The target is an iron chaperone from Pseudomonadota. The site spans several strands and loops and part of a helix, with aromatic side chains alongside charged ones.

Target sequence: MANTDFRSVDEYMSAQPEAARPTLAAIRQIIRQVLPAAEEVISYQIPAYKVDGGRVIYFSGWKEHYSLYPVTAALMQALADEIAPYVAGKGTLRFSYAEPVPARLIERIVRIRADEVAAETRAKATRPKRR

We begin with a helical minibinder of 90 residues: EEDFEEEIFEVFERLAERVSGKAARESREGADRFRRRRDFLRDIFLMAAIADDAADDGDDDRTERVFSLISQYAYSFVRAQRNGSPLSSR

A model of the two together, with the target as the first chain:
């Protein structure tokens, strides 16, 4: 009763302001195109995308901006100058609703995050077994 | 910070591949402990990032909910680190 969590990303989207929905839908579509096999869930009350090995990316809508999480060292190494205008705090990329969606940049962000998660998964799979 | 921890994790994994017996077990146990700490910190930083956005948006209810999650998660992690012995809540 006191807690009302979204049960799906569809439910999350329906609760967003009407003005934000086209932009948030575009972000959702980009992520799903890059990650067609990812499980779409709600985690920490926002949309998240899971693959085998971990969570690739989260997004959320706010009053005047939307955000992607997390910003990682791998993202900074790969895209430094291109994402620098959007970096906020220690783990967030913020994008204004007032600007066009940088769809190609977001696609690249998602791909790099997916590669990072895949690399970590491969490292786990090669752990020595007990004899 | 995050880069440093990942480098340490890779060192543990590489050591485990190069040794055998007790040393290999100890290296794997070290890697497992480090991985759990790394995963915990990643989740804390993610929730903090969400909370910062909520706070900047003036969403007090959302901010409080996320900080509550952070607190509960941190408490559970600390309890697990005390060799499985539960903290007295009495």
């Amino acid at each position: 009763m006191a807690n009302t969590d979204f049960r799906s990303v569809d439910e999350y989207m329906s609760a967003q302001p009407e003005a934000a929905r086209p932009t948030l839908a575009a972000i959702r579509q980009i992520i799903r195109q890059v990650l067609p096999a990812a499980e779409e869930v709600i985690s920490y009350q926002i949309p998240a995308y899971k693959v085998d090995g971990g969570r690739v990316i989260y997004f959320s809508g706010w009053k005047e901006h939307y955000s992607l999480y997390p910003v990682t060292a791998a993202l900074m190494q790969a895209l430094a100058d291109e994402i620098a205008p959007y970096v906020a705090g220690k783990g967030t990329l913020r994008f204004s609703y007032a600007e066009p969606v940088p769809a190609r940049l977001i696609e690249r962000i998602v791909r790099i995050r997916a590669d990072e998660v895949a690399a970590e998964t491969r490292a786990k799979a090669t752990r020595p077994k007990r004899r | 910070e995050e880069d440093f921890e990942e480098e340490i994790f890779e060192v543990f994994e590489r050591l485990a591949e190069r040794v055998s017996g007790k040393a290999a077990r100890e290296s794997r146990e070290g890697a497992d402990r480090f991985r759990r700490r790394r995963d915990f910190l990643r989740d804390i930083f993610l929730m903090a990032a969400i909370a910062d956005d909520a706070a900047d948006d003036g969403d007090d209810d959302r901010t409080e909910r996320v900080f509550s999650l952070i607190s509960q998660y941190a408490y559970s992690f600390v309890r697990a680190q005390r060799n499985g012995s539960p903290l007295s809540s009495r």

All structures and effects on binding here are computed, and none has been measured. Each step mutates the reference, meaning the best binder so far, and is judged against it.

## Step 1: D3M, D57L, R62F

Binder Asp3 has no steady partner, Asp57 touches target Trp62 and hydrogen-bonds with target Lys63, and binder Arg62 meets target Gln45 and Trp62. With D3M, D57L and R62F, the design scores far below the reference. No reliable pose emerges. Lost hydrogen bonds may contribute, but we cannot separate the mutations.

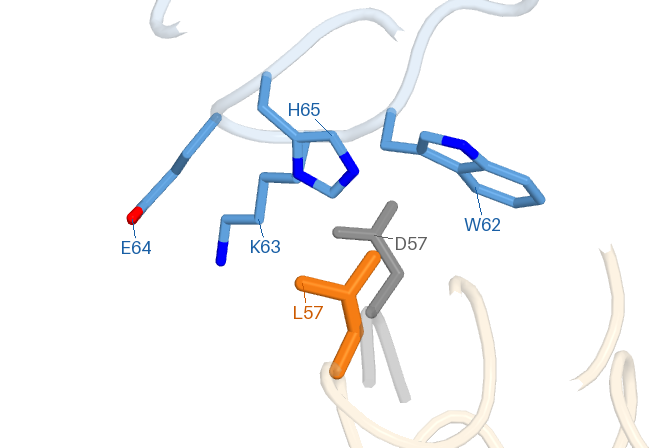
D57L near target Trp62 and Lys63, with the old side chain gray, the new one orange and target residues blue. These views use one predicted model apiece and draw its polar contacts as dashes; the text counts only contacts that most of the models share.

## Step 2: E2Y, R35Y, A54I

E2Y and R35Y replace residues near like charges: target Glu116 for the first, Lys124 and Arg127 for the second. A54I enlarges an alanine lying against target Trp62. The result is a poorer predicted binder. Tyr2 finds no steady partner, Tyr35 rests on target Lys124, and Ile54 keeps the tryptophan contact. The pose shifts, perhaps from added bulk.

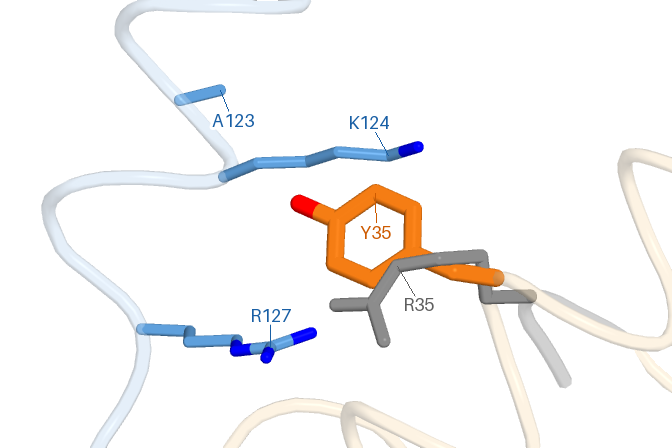
R35Y beside target Ala123, Lys124 and Arg127.

## Step 3: A49S

Binder Ala49, in helix 2, touches target Tyr69, and A49S gives it a hydroxyl. The score hardly moves, so the reference stays. Serine keeps that contact, and binder Asp43 now meets target Tyr44. Either small side chain seems to fit.

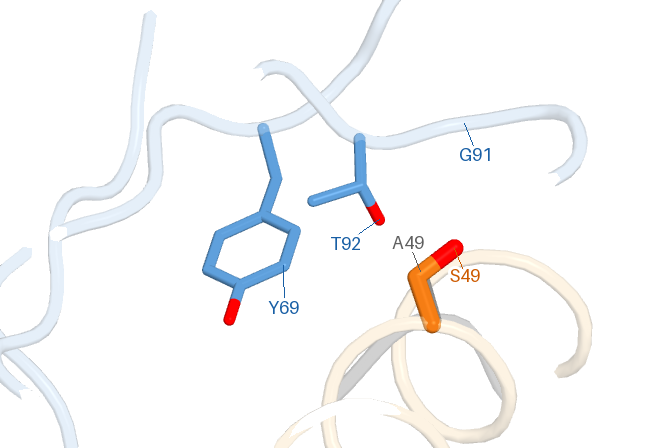
A49S with target Tyr69, Gly91 and Thr92.

## Step 4: L46Y

One turn away, binder Leu46 sits among target Tyr44, Tyr58 and Tyr69. L46Y is predicted to destabilize the complex severely. The new ring trades target Tyr69 for Pro70, and the binder shifts. Aromatic neighbors often welcome another ring, but this pocket probably lacks room.

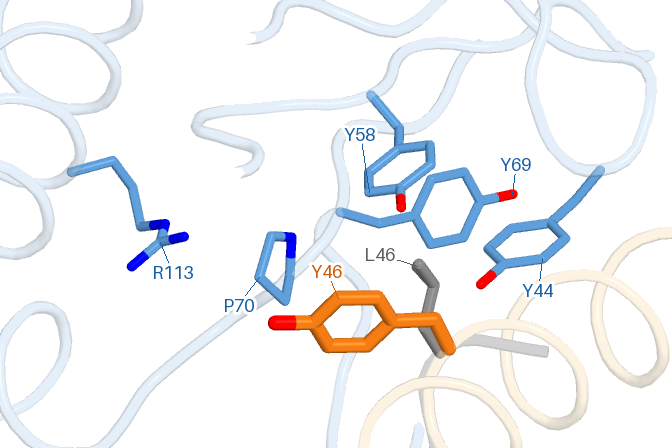
L46Y among target Tyr44, Tyr58, Tyr69 and Pro70.

## Step 5: R28F

R28F replaces a helix 2 arginine that only grazes target Lys129. This design is inferior by the score. Phenylalanine makes no lasting contact and the pose moves, though so faint an original contact hardly explains the loss.

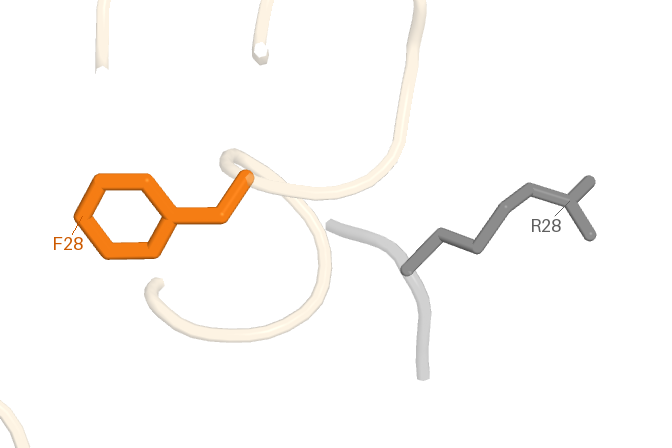
R28F, with the old binder overlaid on the new pose and no target residue close enough to draw.

## Step 6: L46M, M47Y, A49Q

Now consider L46M in the tyrosine pocket, M47Y at a methionine touching target Tyr44, and A49Q beside target Tyr69. The variant is predicted to bind much worse. All three keep their partners, and Gln49 adds hydrogen bonds to target Thr92 and the Gly91 backbone. But the pose shifts, and binder Arg42 loses its salt bridge to target Glu120. The new bonds apparently cannot repay a disturbed fit.

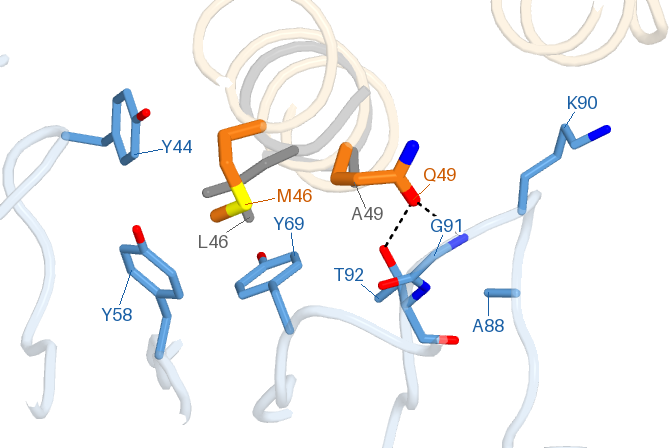
A49Q and L46M near target Tyr44, Tyr58, Tyr69, Gly91 and Thr92.

## Step 7: D39E

D39E lengthens a helix 2 aspartate that has no steady partner. It scores about level with the reference and is not kept. Glutamate does reach target Lys124, but water competes for surface charges, so this salt bridge may be worth little.

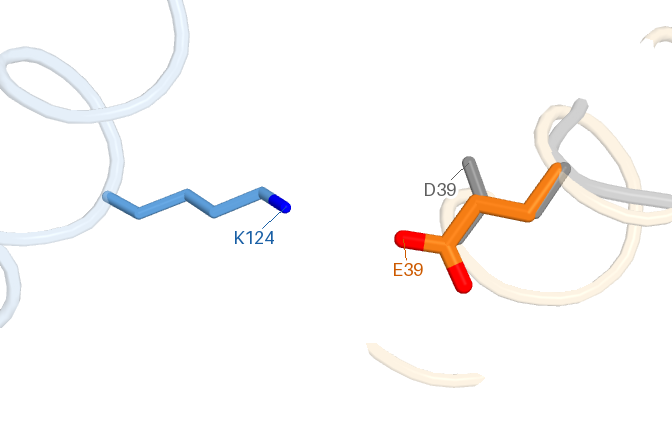
D39E beside target Lys124.

## Step 8: E13K, R42H, L46Q

E13K changes a helix 1 residue touching target Arg127, R42H replaces the partner of target Glu120, and L46Q makes the pocket leucine polar. Predicted binding is worse. Lys13 and His42 lose touch with the target, while Gln46 keeps all three tyrosines in a shifted pose. The broken salt bridge and a buried amide are both plausible costs.

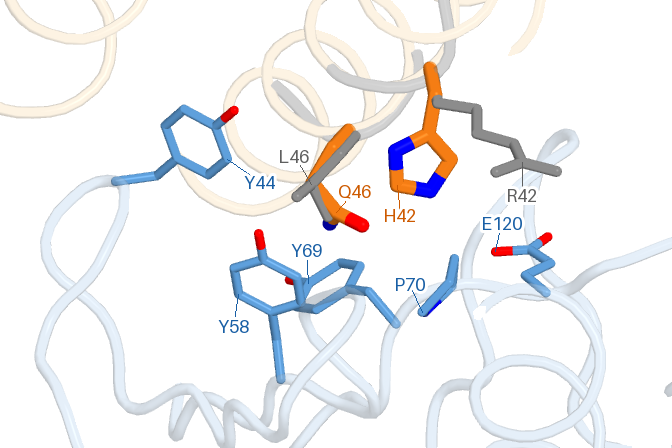
L46Q and R42H with target Tyr44, Tyr58, Tyr69 and Glu120.

## Step 9: L46H, M47Y, D56E

L46H and M47Y alter two residues facing the target tyrosines, and D56E extends an aspartate paired with target Arg94. We get a far poorer predicted binder, whose placement is uncertain. Two new rings may crowd the tyrosines, but no single mutation can be blamed.

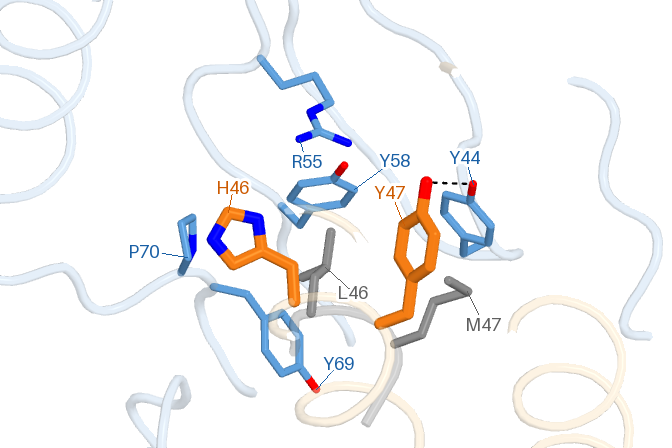
L46H and M47Y near target Tyr44, Tyr58 and Tyr69.

## Step 10: E17R, G21E, E29R

E17R changes a helix 1 glutamate resting on target Pro128. G21E, in a loop, and E29R, in helix 2, replace residues without steady contacts. The score is essentially unchanged, and the reference stands. None of the new side chains engages the target, suggesting that the proline contact is dispensable.

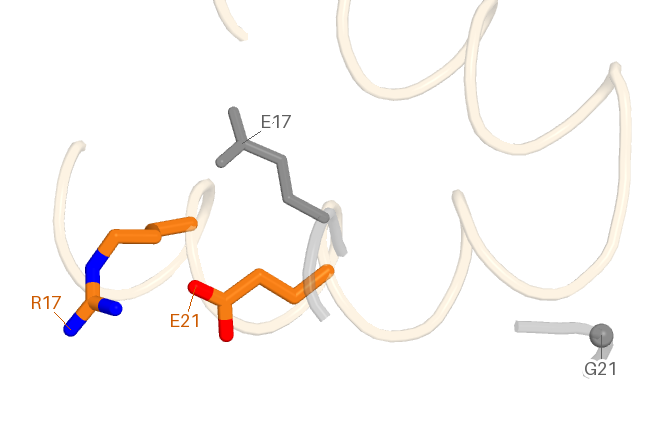
E17R and G21E, with the old binder overlaid on the new pose and no target residue within drawing range.

## Step 11: E13A, L46Y, R62D

L46Y returns to the pocket, joined by E13A at the contact with target Arg127 and R62D at the helix 3 contact with target Gln45 and Trp62. The combination is far inferior by the score, with no trustworthy pose. Tyr46 was costly alone, so it probably contributes here.

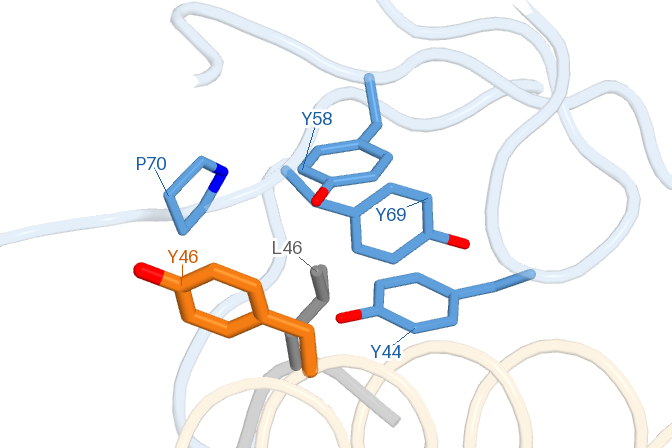
L46Y with target Tyr44, Tyr58, Tyr69 and Pro70.

## Step 12: R35D, L46V, A49S

R35D reverses a positive charge near target Lys124 and Arg127, L46V shortens the pocket leucine, and A49S revisits the contact with target Tyr69. This design is a better predicted binder, and all three mutations enter the reference.

Binder Asp35 touches Lys124 and forms a salt bridge with Arg127. Val46 meets target Tyr44, Tyr58 and Pro70, while Ser49 keeps its tyrosine. In helix 1, binder Glu5 gains hydrogen bonds to the target backbone at Lys90 and Gly91, and binder Glu6 pairs with that lysine. Turning repulsion into attraction is a likely benefit, though valine may also help. Serine alone changed little.

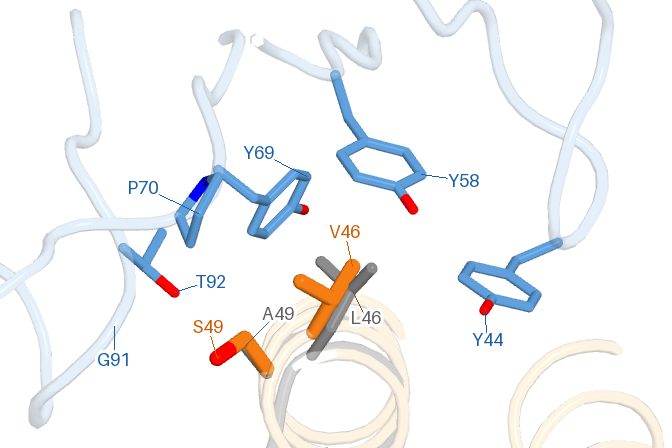
L46V and A49S among target Tyr44, Tyr58, Tyr69 and Pro70.

## Step 13: D53W

Binder Asp53, in helix 2, hydrogen-bonds to target Trp62, His65, Ser67 and Tyr69 and forms a salt bridge with Arg94. D53W scores far below the new reference. Tryptophan lies against several target residues, including Trp62, His65 and Tyr69, but makes none of those polar bonds. Extra surface seems a poor substitute for a well-placed carboxylate.

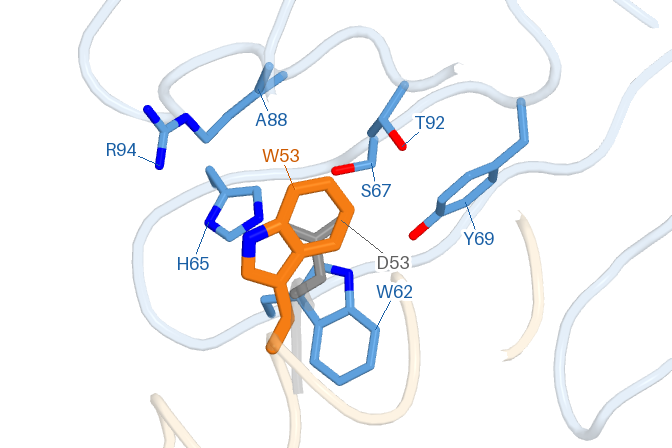
D53W amid target Trp62, His65, Ser67, Tyr69 and Arg94.

## Step 14: L69W

On helix 3, L69W enlarges a leucine touching target Tyr44. Predicted binding is about the same, and leucine stays. Tryptophan reaches target Gln45 as well, while binder Arg65 loses a hydrogen bond to target Thr4. The two effects may cancel.

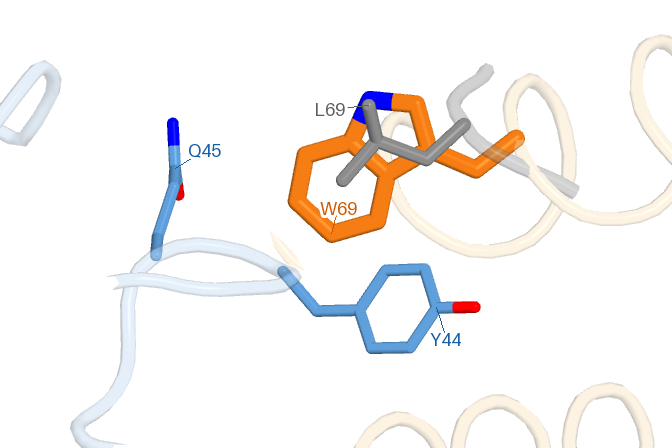
L69W beside target Tyr44 and Gln45.

## Step 15: D35L

D35L removes the carboxylate that sits against target Lys124 and pairs with Arg127. The mutation is predicted to destabilize the complex. Leucine still touches the lysine, but the salt bridge disappears, along with the polar bonds from binder Glu5 and Glu6. This single change suggests that negative charge matters here.

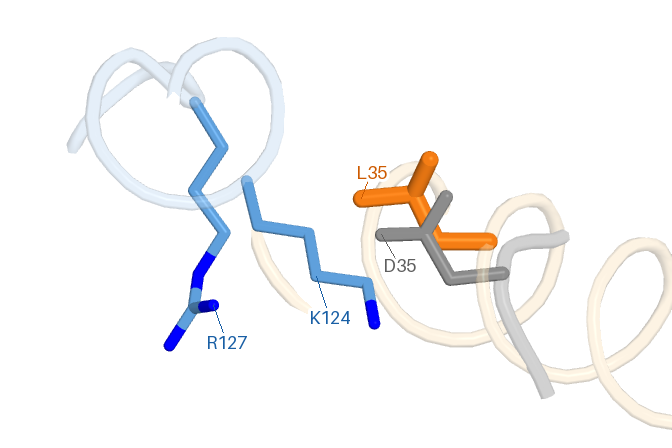
D35L next to target Lys124 and Arg127.

## Step 16: R38N

Binder Arg38, in helix 2, holds a positive charge near target Lys124, and R38N makes it neutral. The design is superior by the score and becomes the reference. Asparagine has no steady partner, so relief of repulsion is a likely reason, although binder Arg42 now approaches the same lysine. Binder Arg90 also gains a backbone hydrogen bond to target Ser43.

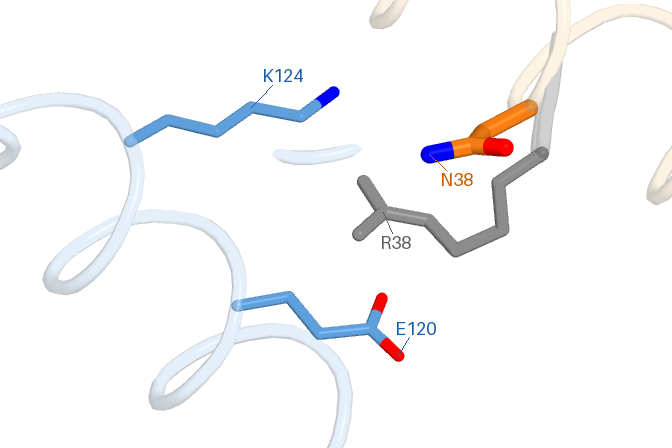
R38N near target Glu120 and Lys124.

## Step 17: E5F, R25E, D56G

E5F replaces the glutamate bonded to target Lys90 and Gly91, R25E changes a loop residue without steady contacts, and D56G removes a partner of target Arg94. The variant roughly ties with the reference and is not adopted. Phe5 leans on Lys90 without the hydrogen bonds, Glu25 brushes target Arg130, and Gly56 loses the salt bridge. Those bonds may be minor, or offset by packing such as binder Phe45 newly meeting target Pro70.

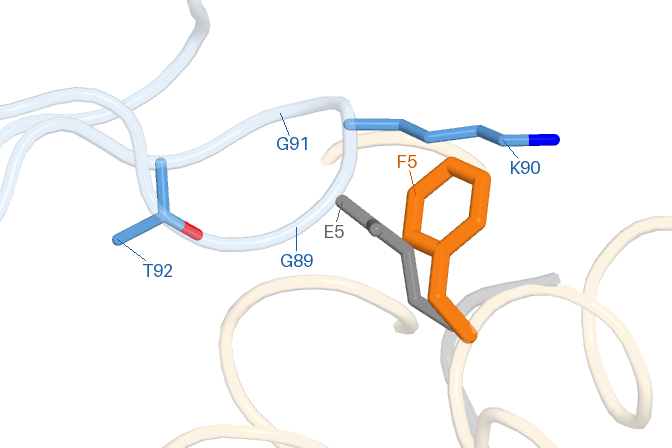
E5F beside target Gly89, Lys90, Gly91 and Thr92.

## What the target wants

The best design comes from step 16. It carries R35D, R38N, L46V and A49S, scores above the start, and has a confidently modeled interface.

Its sequence is: EEDFEEEIFEVFERLAERVSGKAARESREGADRFDRRNDFLRDIFVMASIADDAADDGDDDRTERVFSLISQYAYSFVRAQRNGSPLSSR

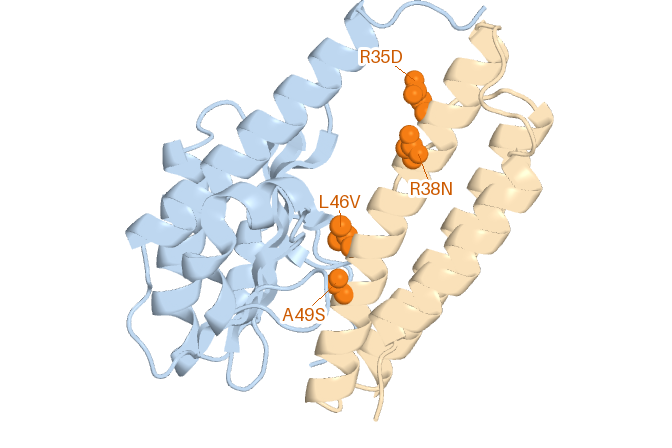
The final complex, with the target pale blue, the binder pale orange and side chains changed from the start as orange spheres.

The predictions favor an interface carried by binder helix 2. Keep Asp53 for its polar network with target Trp62, His65, Ser67, Tyr69 and Arg94. Face the target tyrosines with a compact aliphatic residue at 46, valine or leucine, and a small one at 49, alanine or serine. Binder Met47, Ile50, Ala54 and Asp57 complete this surface, though none was mutated alone.

Near target Lys124 and Arg127, the predictions favor aspartate at binder position 35 and neutral asparagine at 38. They argue against positive charge at those two positions, against bulky rings at 46 and 53, and against assuming that an added contact makes a better predicted binder.